An exposed tryptophan in a protein-binding nanobody site

The target's only tryptophan sits on a helix beside leucines, and together they make a greasy patch that a binder can cover with its own nonpolar side chains. Nearby, arginines and aspartates give the same surface strong charges of both signs. The target is an HxlR family transcriptional regulator from Actinomycetes, and the chain shown may be only one domain of it. The binder is a nanobody. All structures here are models, and whether a replacement strengthened, weakened or preserved binding was computed, never measured.

Target sequence: MILREAFSGTTRFADFRAALGVAPDVLSSRLAMLVDAGVLEKQPYREPGARVRDSYHLTPAGTELQVMLGALQQWGDDHRPCPPGPTIVRRTADGRPVHVGFVDDEGREVPRDGVEFIRTATYPS
Starting nanobody: QVQLQESGGGLVQAGGSLRLSCAASGSTFGIISAGWYRQAPGKQREFVAISFLFLKYYAGSVKGRFTISRDNAKNTVYLQMNSLEPEDTAVYYCNVDVLFTDYWGQGTQVTVSA

Co-folded model of the target and the binder:
């Protein structure tokens, strides 16, 4: 819920509250959880004539969660579609569809059959 | 298309324990977060506990007494409530986020008598 708004660029408490319709104490606790988890970070801001407040911004770690959640959405759209369809889609800035995939250390997409999952020495016995 | 069924509520004396369960059925792949909220009569619903991926977070009033856990094989979320106090009396609601859609249970009553 909150993360969908954060990925759409929402940063201010009032805007989260308007979009989500939750009680202020509930929203505050959910945002505090995401800050404590390192997904969001607070930044102070002040409007003229108002008290200093916090805005909430995705951290680099939080931004990386967008890819993980996008992969789940991609799979769900393909295999567990919900009528009337997805509420959020993934596109480039110029409107082209994107997909989630594996990328090697040179930035090249690797086909799924070209990826191997190899056990390491720490694999449980 | 996800249904949540809460159970495990009831009447308990102060100092006692309860374990709430929230069983998810239907299209349950992709659970991103699961959590518990509570609402006492005449008060706003308040956060109790949340499990987000592998992280857990608790309201200050329940920290150290309540534990959220998940059994992914059973698609079930638990709230272990220890050292219950009369102030814990409320209807407890389960919340689950599946593929960016929030689902809520209908609630289970917890009543803690002095």
């Amino acid at each position: 819920m909150i993360l969908r708004e954060a990925f759409s660029g929402t940063t201010r408490f009032a805007d989260f509250r308007a979009a989500l319709g939750v009680a202020p104490d509930v929203l505050s606790s959910r945002l505090a959880m995401l800050v404590d988890a390192g997904v969001l970070e607070k930044q102070p801001y002040r409007e003229p004539g108002a008290r200093v407040r916090d805005s909430y911004h995705l951290t680099p770690a939080g931004t990386e969660l967008q890819v993980m959640l996008g992969a789940l959405q991609q799979w769900g759209d393909d295999h567990r579609p919900c009528p009337p369809g997805p509420t959020i889609v993934r596109r480039t800035a110029d409107g082209r569809p994107v997909h989630v995939g594996f990328v090697d250390d040179e930035g090249r997409e690797v086909p799924r059959d070209g990826v191997e999952f190899i056990r390491t020495a720490t694999y449980p016995s | 298309q996800v249904q949540l069924q809460e159970s495990g509520g009831g009447l308990v004396q102060a100092g006692g324990s309860l374990r709430l369960s929230c069983a998810a059925s239907g299209s349950t792949f992709g659970i991103i977060s699961a959590g518990w909220y509570r609402q006492a009569p005449g008060k706003q619903r308040e956060f109790v506990a949340i499990s987000f991926l592998f992280l857990k977070y608790y309201a200050g009033s329940v920290k150290g007494r309540f534990t959220i856990s998940r059994d992914n094989a059973k698609n079930t979320v638990y709230l272990q409530m220890n050292s219950l106090e009369p102030e814990d009396t409320a209807v407890y609601y389960c919340n689950v986020d599946v593929l960016f859609t929030d689902y809520w249970g209908q609630g289970t009553q917890v009543t803690v008598s002095a």

Residues are numbered straight along each chain as shown. In the starting model, the binder's Phe29 and Ile32 in CDR1 lay over the target's Leu72, with Phe29 also against Trp75 and Ile32 against Leu69. From CDR2, Ile50, Phe52 and Tyr57 surrounded the target's Met33, while Leu53 met Leu65 and Met68. In CDR3, Phe100 and Asp102 both engaged the target's Arg4, the second through a salt bridge. This was the first working design.

Phe100→His in the binder was expected to raise affinity for the target, and the mutant became the working design. Phe100, in CDR3, had rested on the target's Arg4, Leu69 and Gln73, with a hydrogen bond from its backbone to Arg4. His100 gave up Leu69 and Gln73, but its side chain hydrogen-bonded to Arg4 and to the backbone of Met1. A polar ring probably suits this polar spot better than a purely greasy one. The whole pose also shifted, however: the binder's Arg45 gained a salt bridge with Asp25, and Phe29 reached Arg80, so the gain may not belong to His100 alone.

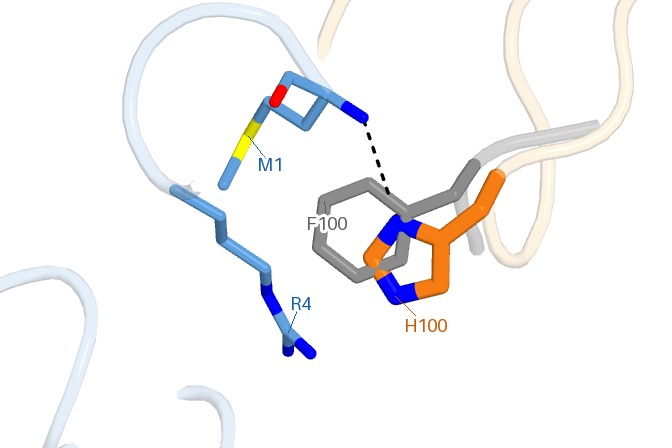
Phe100→His in close-up, with the old binder laid onto the new pose: the old side chain is gray, the new one orange, and the target's Met1 and Arg4 blue. Here and below, any dashes link polar atoms that lie close in one sampled model; the discussion ignores those that don't recur across predictions.

Ile50→Tyr, in CDR2, was examined next. Binding to the target was predicted to be diminished by it, so the working design stayed as it was. Ile50 had nestled against the target's Ser29, Arg30 and Met33; Tyr50 kept only Met33. Elsewhere, the binder's Ile32 lost Met1 and Asp97 lost its salt bridge with Arg30. The likeliest reason is size, the larger ring being harder to accommodate than the compact isoleucine.

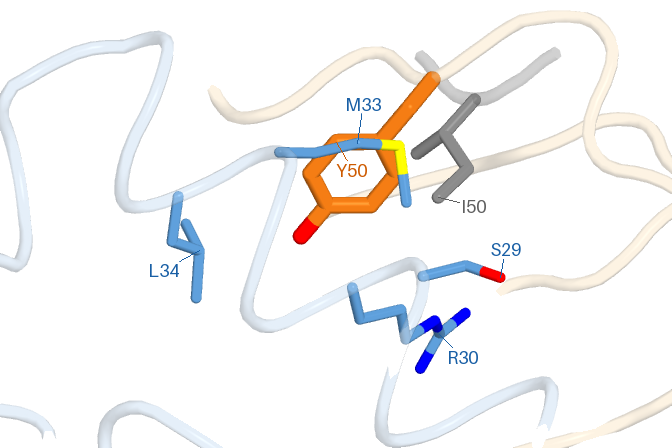
Ile50→Tyr in close-up, with the target's Ser29, Arg30, Met33 and Leu34.

With Phe29→Pro, Leu53→Gln and Asn95→Lys in place together, the target was predicted to be engaged far worse than by the working design, which was kept. Phe29 had covered the target's Leu72, Trp75, Gly76 and Arg80, Leu53 had touched Met68, and Asn95 in CDR3 had hydrogen-bonded to Arg30. The mutant could not be placed reliably on the target, so no new contacts can be read. Lys95 would bring a positive charge towards Arg30, a plausible source of repulsion, but the three replacements were not separated.

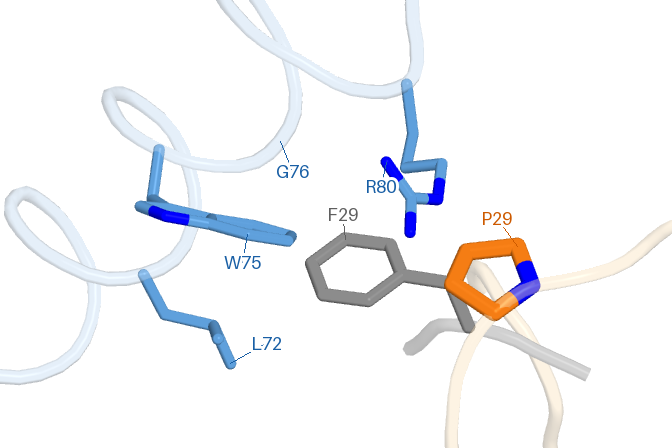
Phe29→Pro in close-up, with the mutant laid onto the earlier design's pose and the target's Leu72, Trp75, Gly76 and Arg80 drawn.

The complex formed by the target and the binder bearing Tyr57→Trp and Asp97→Trp was likely much looser than with the working design, which was retained. Tyr57, in CDR2, had sat among the target's Ala32, Met33 and Asp36, and Asp97, in CDR3, had paired with the oppositely charged Arg30. The model gave no dependable placement for either tryptophan. One may suspect that the bulkier ring at 57 was too large for its place, though the result cannot be divided between the two.

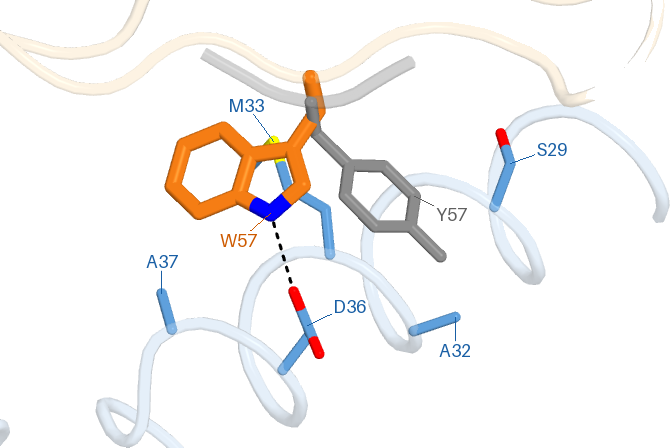
Tyr57→Trp in close-up, with the target's Ser29, Ala32, Met33, Asp36 and Ala37.

Status of Asp97→Tyr, His100→Leu and Asp102→Glu, all in CDR3: predicted affinity greatly diminished versus the working design, which went forward unchanged. Asp97 and Asp102 had each formed a salt bridge with the target's Arg30, and His100 had hydrogen-bonded to Arg4 and to the backbone of Met1. The mutant's binding pose was too uncertain to show what replaced these. Leucine's side chain cannot form the hydrogen bonds that histidine made, which may have contributed. Glu102 at least kept its negative charge, but its own effect is unknown.

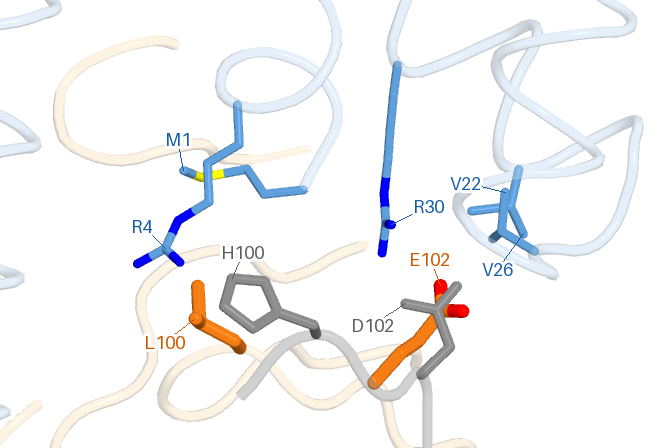
His100→Leu and Asp102→Glu in close-up, with the mutant laid onto the earlier design's pose and the target's Met1, Arg4, Val22, Val26 and Arg30 drawn.

Leu55→Tyr in the binder was expected to raise affinity for the target, and it was carried forward into the working design. Leu55, in CDR2, had touched only the target's Ala37. Tyr55 kept that contact, added Met33 and Asp36, and hydrogen-bonded through its side chain to both the side chain and the backbone of Asp36. Tyrosine probably suits the spot because it offers a broad ring for the nonpolar neighbors and a hydroxyl for the polar one.

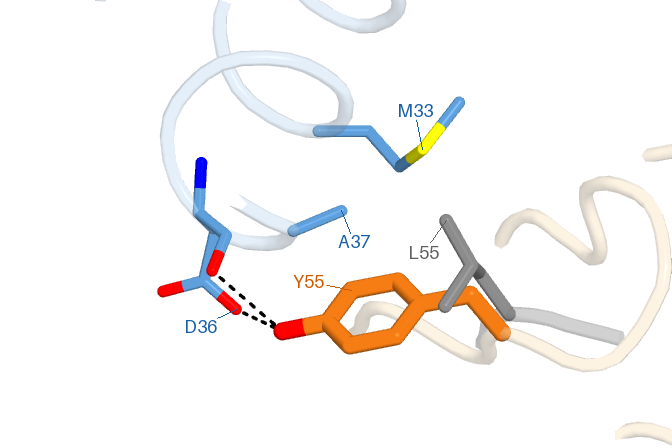
Leu55→Tyr in close-up, with the target's Met33, Asp36 and Ala37.

Ile32→Met in CDR1 and Asp97→Gln in CDR3 were examined as a pair. Binding to the target was predicted to be essentially unaffected by them, and the working design was not changed. Ile32 had touched the target's Met1 and Leu72; Met32 kept only Met1. Asp97 had held a salt bridge with Arg30; Gln97 lay against the same arginine without one. The binder's Phe29 also lost Arg80. These contacts would suggest some cost, and they do not explain why none was predicted.

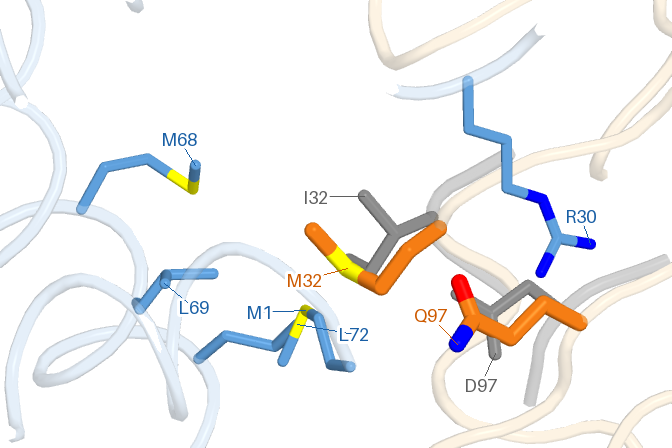
Ile32→Met and Asp97→Gln in close-up, with the target's Met1, Arg30, Met68, Leu69 and Leu72.

With Phe29→Gln in place, the target was predicted to be engaged about as well as by the working design, which remained the starting point for further changes. Phe29 had spread over the target's Leu72, Trp75, Gly76 and Arg80, whereas Gln29 only grazed Trp75 and Arg80. Losing so much contact without a predicted penalty is surprising, and the contacts offer no explanation. It does suggest that this aromatic ring contributed less than its many neighbors implied.

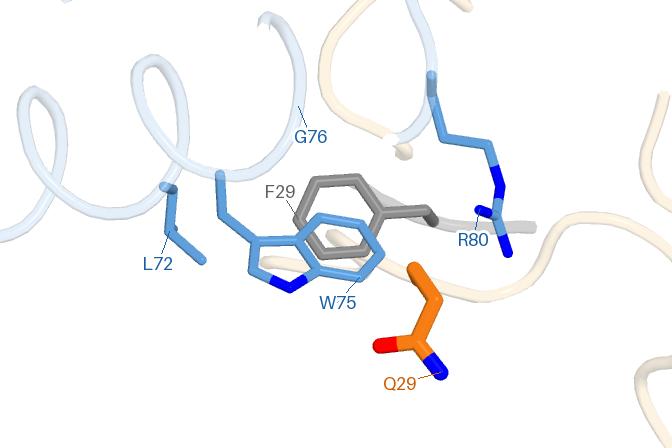
Phe29→Gln in close-up, with the target's Leu72, Trp75, Gly76 and Arg80.

The complex formed by the target and the binder bearing Leu99→Tyr was likely little different from that of the working design, and the replacement was not adopted. Leu99, in CDR3, had brushed the target's Met1. Tyr99 did the same and lightly met Arg4 as well. With such slight contact before and after, the side chain here probably had little influence in this form of the binder.

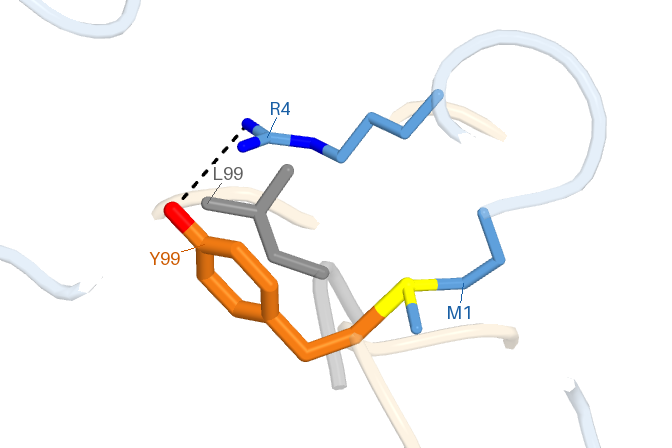
Leu99→Tyr in close-up, with the target's Met1 and Arg4.

Status of Tyr57→Asp: predicted affinity greatly diminished versus the working design, which was kept. Tyr57 had packed against the target's Ala32, Met33 and Asp36. The mutant had no trustworthy pose, so the new side chain's surroundings are unknown. Aspartate would put a negative charge near the target's negative Asp36 and remove the ring that covered Met33, a poor exchange on simple chemical grounds.

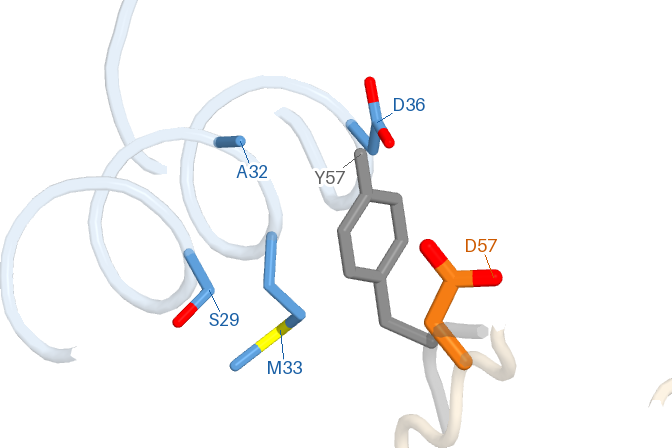
Tyr57→Asp in close-up, with the target's Ser29, Ala32, Met33 and Asp36.

His100→Phe, which restored the starting residue in the improved binder, was expected to lower affinity for the target. The working design therefore kept His100. The histidine's hydrogen bond to the target's Arg4 disappeared; Phe100 instead packed against Arg4 and Leu69, with its backbone hydrogen-bonding to Arg4. The added nonpolar contact apparently did not make up for the lost polar side chain, which agrees with the earlier change in the opposite direction.

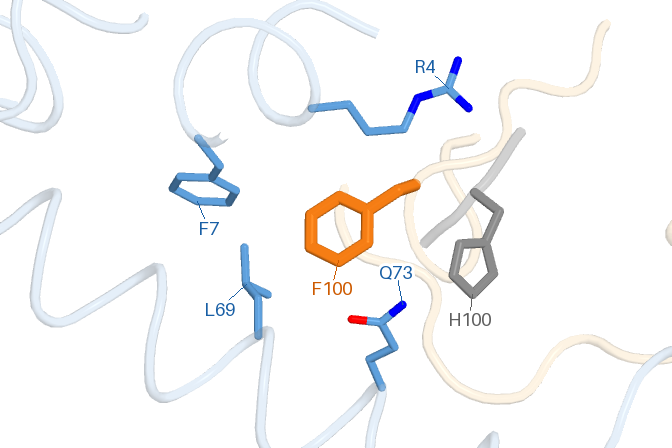
His100→Phe in close-up, with the old binder laid onto the new pose and the target's Arg4, Phe7, Leu69 and Gln73 drawn.

Ile50→Lys and Tyr55→Asp, both in CDR2, were examined together. Binding to the target was predicted to be strongly diminished by them, and neither was carried forward. Ile50 had rested on the target's Arg30 and Met33, and Tyr55 had packed around Met33, Asp36 and Ala37 while hydrogen-bonding to Asp36. No reliable pose emerged for the mutant. Each new side chain would carry the same charge as a nearby target residue, lysine near Arg30 and aspartate near Asp36, so repulsion is a reasonable suspicion, though the two cannot be told apart.

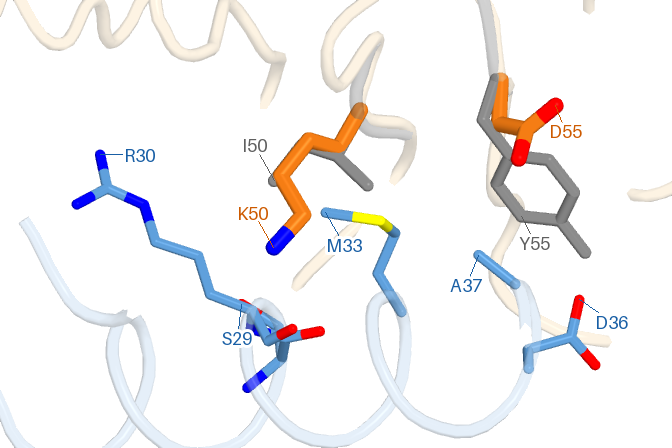
Ile50→Lys and Tyr55→Asp in close-up, with the mutant laid onto the earlier design's pose and the target's Ser29, Arg30, Met33, Asp36 and Ala37 drawn.

With Tyr57→Phe in place, the target was predicted to be engaged far worse than by the working design, which kept its tyrosine. The replacement removes only a hydroxyl. Phe57 still touched the target's Met33 and Asp36, but exchanged Ala32 for Ala37. The modelled contacts showed no hydrogen bond from Tyr57 to the target, so they do not account for so large a drop. The polar end of the tyrosine may matter in a way they miss.

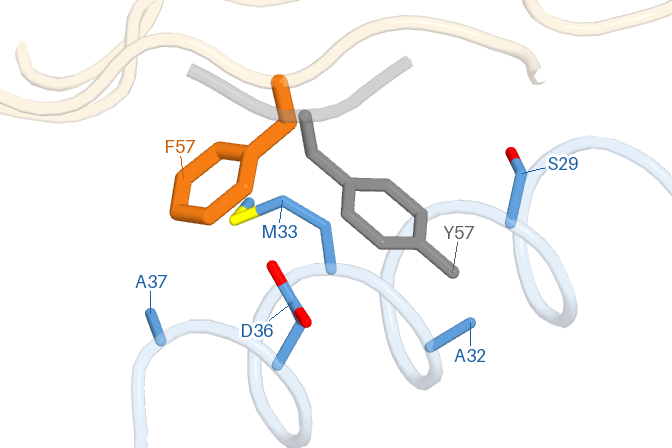
Tyr57→Phe in close-up, with the target's Ser29, Ala32, Met33, Asp36 and Ala37.

The complex formed by the target and the binder bearing Phe29→Leu, Tyr57→Phe and Asp97→Val was likely looser than with the working design, which was retained. Leu29 only skimmed the target's Trp75, and Val97 lost the salt bridge with Arg30, leaving a light touch. Phe57 kept all the neighbors of Tyr57: Ala32, Met33 and Asp36. Tyr57→Phe had already looked harmful alone and may be involved here. Yet the predicted drop was smaller than for that replacement by itself, so the size of its penalty is uncertain.

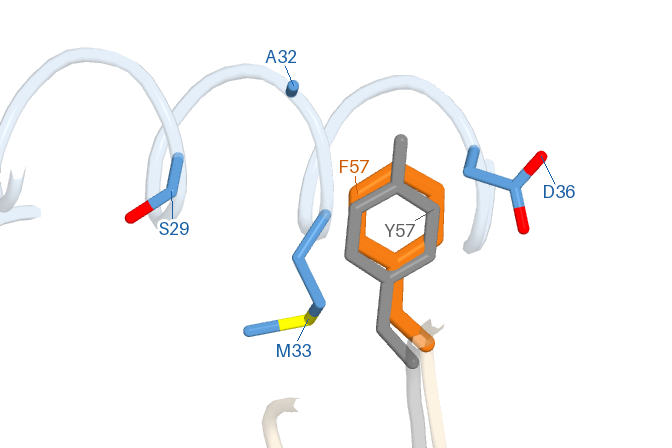
Tyr57→Phe in close-up, as modelled alongside two other replacements, with the target's Ser29, Ala32, Met33 and Asp36.

Status of Ile50→Tyr and His100→Asp: predicted affinity greatly diminished versus the working design, which stayed in use. Tyr50 touched the target's Arg30 and Met33, just as Ile50 had. Asp100 only grazed Arg4, where His100 had formed a hydrogen bond, and the binder's Phe29 lost Arg80. The lost hydrogen bond is a likely contributor, since opposite charge alone did not give Asp100 a firm contact with the arginine. Ile50→Tyr had also been unfavorable by itself, so the blame may be shared.

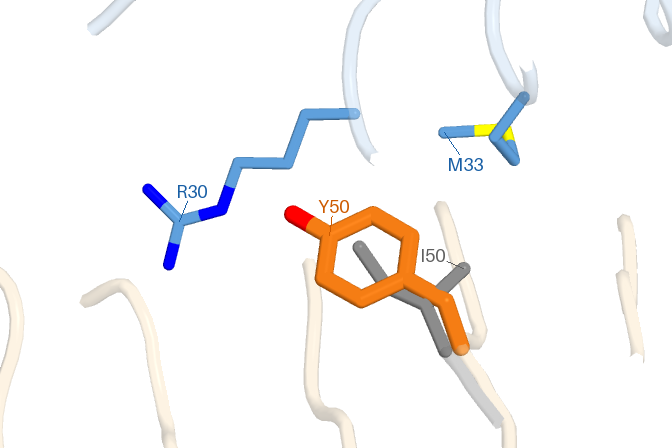
Ile50→Tyr in close-up, as modelled alongside His100→Asp, with the target's Arg30 and Met33.

Tyr55→Asn, Val96→Gln and His100→Gln in the binder were together expected to lower affinity for the target greatly, and the working design was left alone. Tyr55 had joined ring contacts to hydrogen bonds at the target's Asp36, Val96 had scarcely met Arg30, and His100 had hydrogen-bonded to Arg4. The mutant could not be positioned with any certainty. Asparagine is polar but lacks tyrosine's broad ring, so it may have been a weak substitute at 55; the separate effects remain unknown.

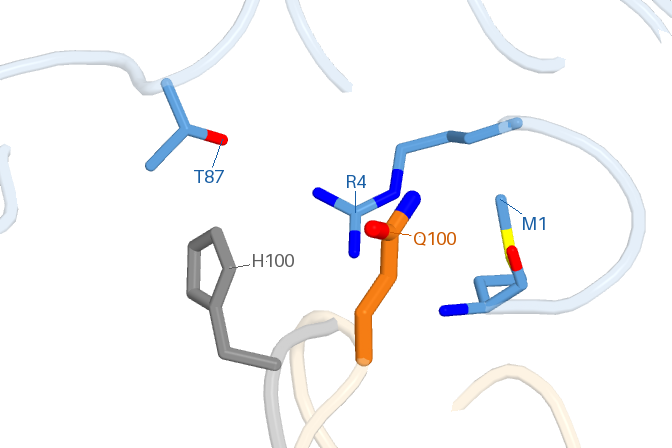
His100→Gln in close-up, with the mutant laid onto the earlier design's pose and the target's Met1, Arg4 and Thr87 drawn.

Asp97→Glu and Leu99→Lys, both in CDR3, were then examined. Binding to the target was predicted to be enhanced by them, and both entered the working design. Glu97 kept the salt bridge with the target's Arg30 and added contact with Met1, including a hydrogen bond from its side chain to the Met1 backbone. Lys99 lightly touched Met1, Arg80 and Cys82, where Leu99 had met only Met1. Glutamate has the same charge as aspartate on a longer side chain, which may explain the extra reach, but the gain belongs to the pair.

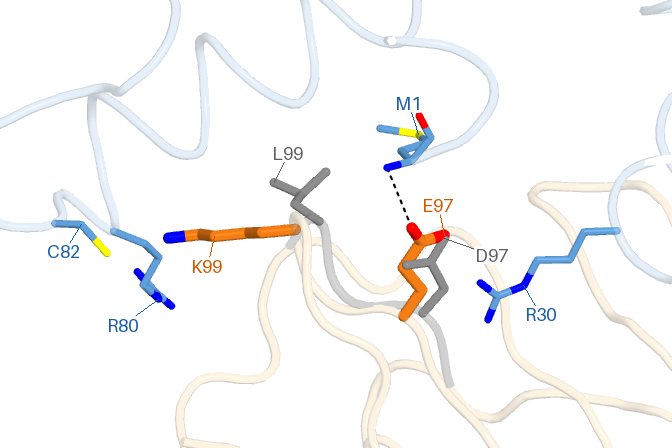
Asp97→Glu and Leu99→Lys in close-up, with the target's Met1, Arg30, Arg80 and Cys82.

With Gly30→Phe, Ile32→Tyr and Leu53→Phe in place, the target was predicted to be engaged better than by the working design, and all three were carried forward. Gly30, in CDR1, had made no lasting contact; Phe30 packed on the target's Leu72. Tyr32 kept Leu72 and added Met1. Phe53, in CDR2, extended from Met68 to Leu69 and Leu72. Larger aromatic side chains probably cover this nonpolar patch more fully, though no single one can be given the credit.

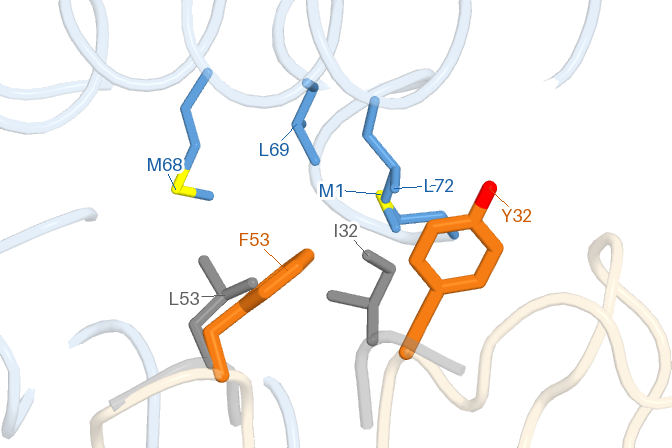
Ile32→Tyr and Leu53→Phe in close-up, with the target's Met1, Met68, Leu69 and Leu72.

The complex formed by the target and the binder bearing Phe53→Glu and Phe54→His was likely much looser than with the working design, so neither replacement was kept. Phe53 had lain across the target's Met68, Leu69 and Leu72, while Phe54 had made no steady contact. The mutant lacked a dependable pose. A charged glutamate is poorly matched to that nonpolar patch, which may explain part of the fall, although the histidine was never examined separately.

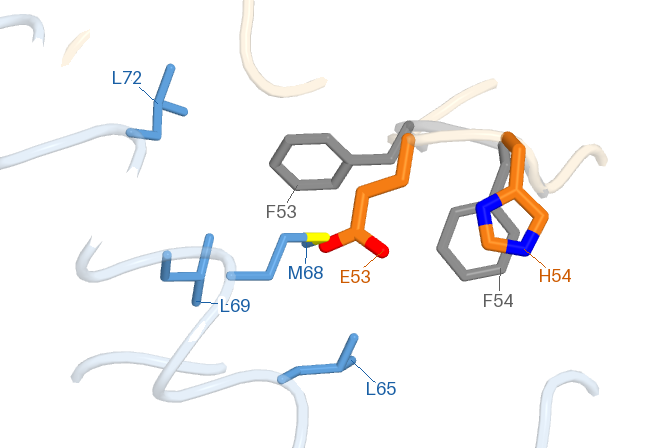
Phe53→Glu and Phe54→His in close-up, with the mutant laid onto the earlier design's pose and the target's Leu65, Met68, Leu69 and Leu72 drawn.

The best design overall was therefore the one carrying Gly30→Phe, Ile32→Tyr, Leu53→Phe, Leu55→Tyr, Asp97→Glu, Leu99→Lys and Phe100→His. Its predicted affinity was far better than that of the starting nanobody, with moderate confidence in the modelled interface.

Final nanobody: QVQLQESGGGLVQAGGSLRLSCAASGSTFFIYSAGWYRQAPGKQREFVAISFFFYKYYAGSVKGRFTISRDNAKNTVYLQMNSLEPEDTAVYYCNVEVKHTDYWGQGTQVTVSA

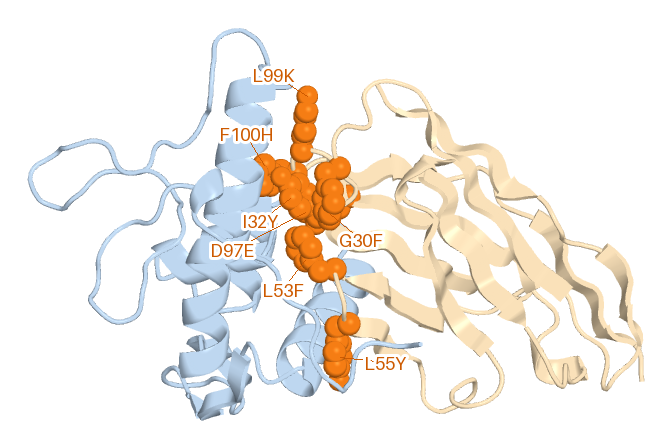
The whole final complex, with the target in pale blue, the binder in pale orange, and the side chains that differ from the start as orange spheres.

The predictions favor a binder that matches each part of this surface in kind. Over the target's Leu72, Leu69 and Met68, they favor broad nonpolar or aromatic side chains at binder positions 30, 32 and 53, although those gains came as a group. Position 29 also lies here, beside Trp75, but appeared tolerant, since glutamine did about as well as phenylalanine. Around Met33 and Asp36, tyrosine is favored at 55, and the original tyrosine at 57, where tryptophan, aspartate and phenylalanine all accompanied predicted losses. The compact, nonpolar Ile50 is best left in place beside them.

Near the target's Arg4 and Met1, histidine at 100 is the best supported choice: phenylalanine was worse in a direct comparison, and leucine, aspartate and glutamine appeared only in mutants that fell sharply. Facing Arg30, an acid at 97 seems useful, with glutamate part of a favorable pair, yet the neutral result with glutamine warns against treating that salt bridge as essential. Lysine at 99 shares the same uncertain credit. The changes to avoid are a negative charge near Asp36, a positive one near Arg30, and a charged side chain against the leucine patch; each fits the predicted losses, though several of those came from combined replacements.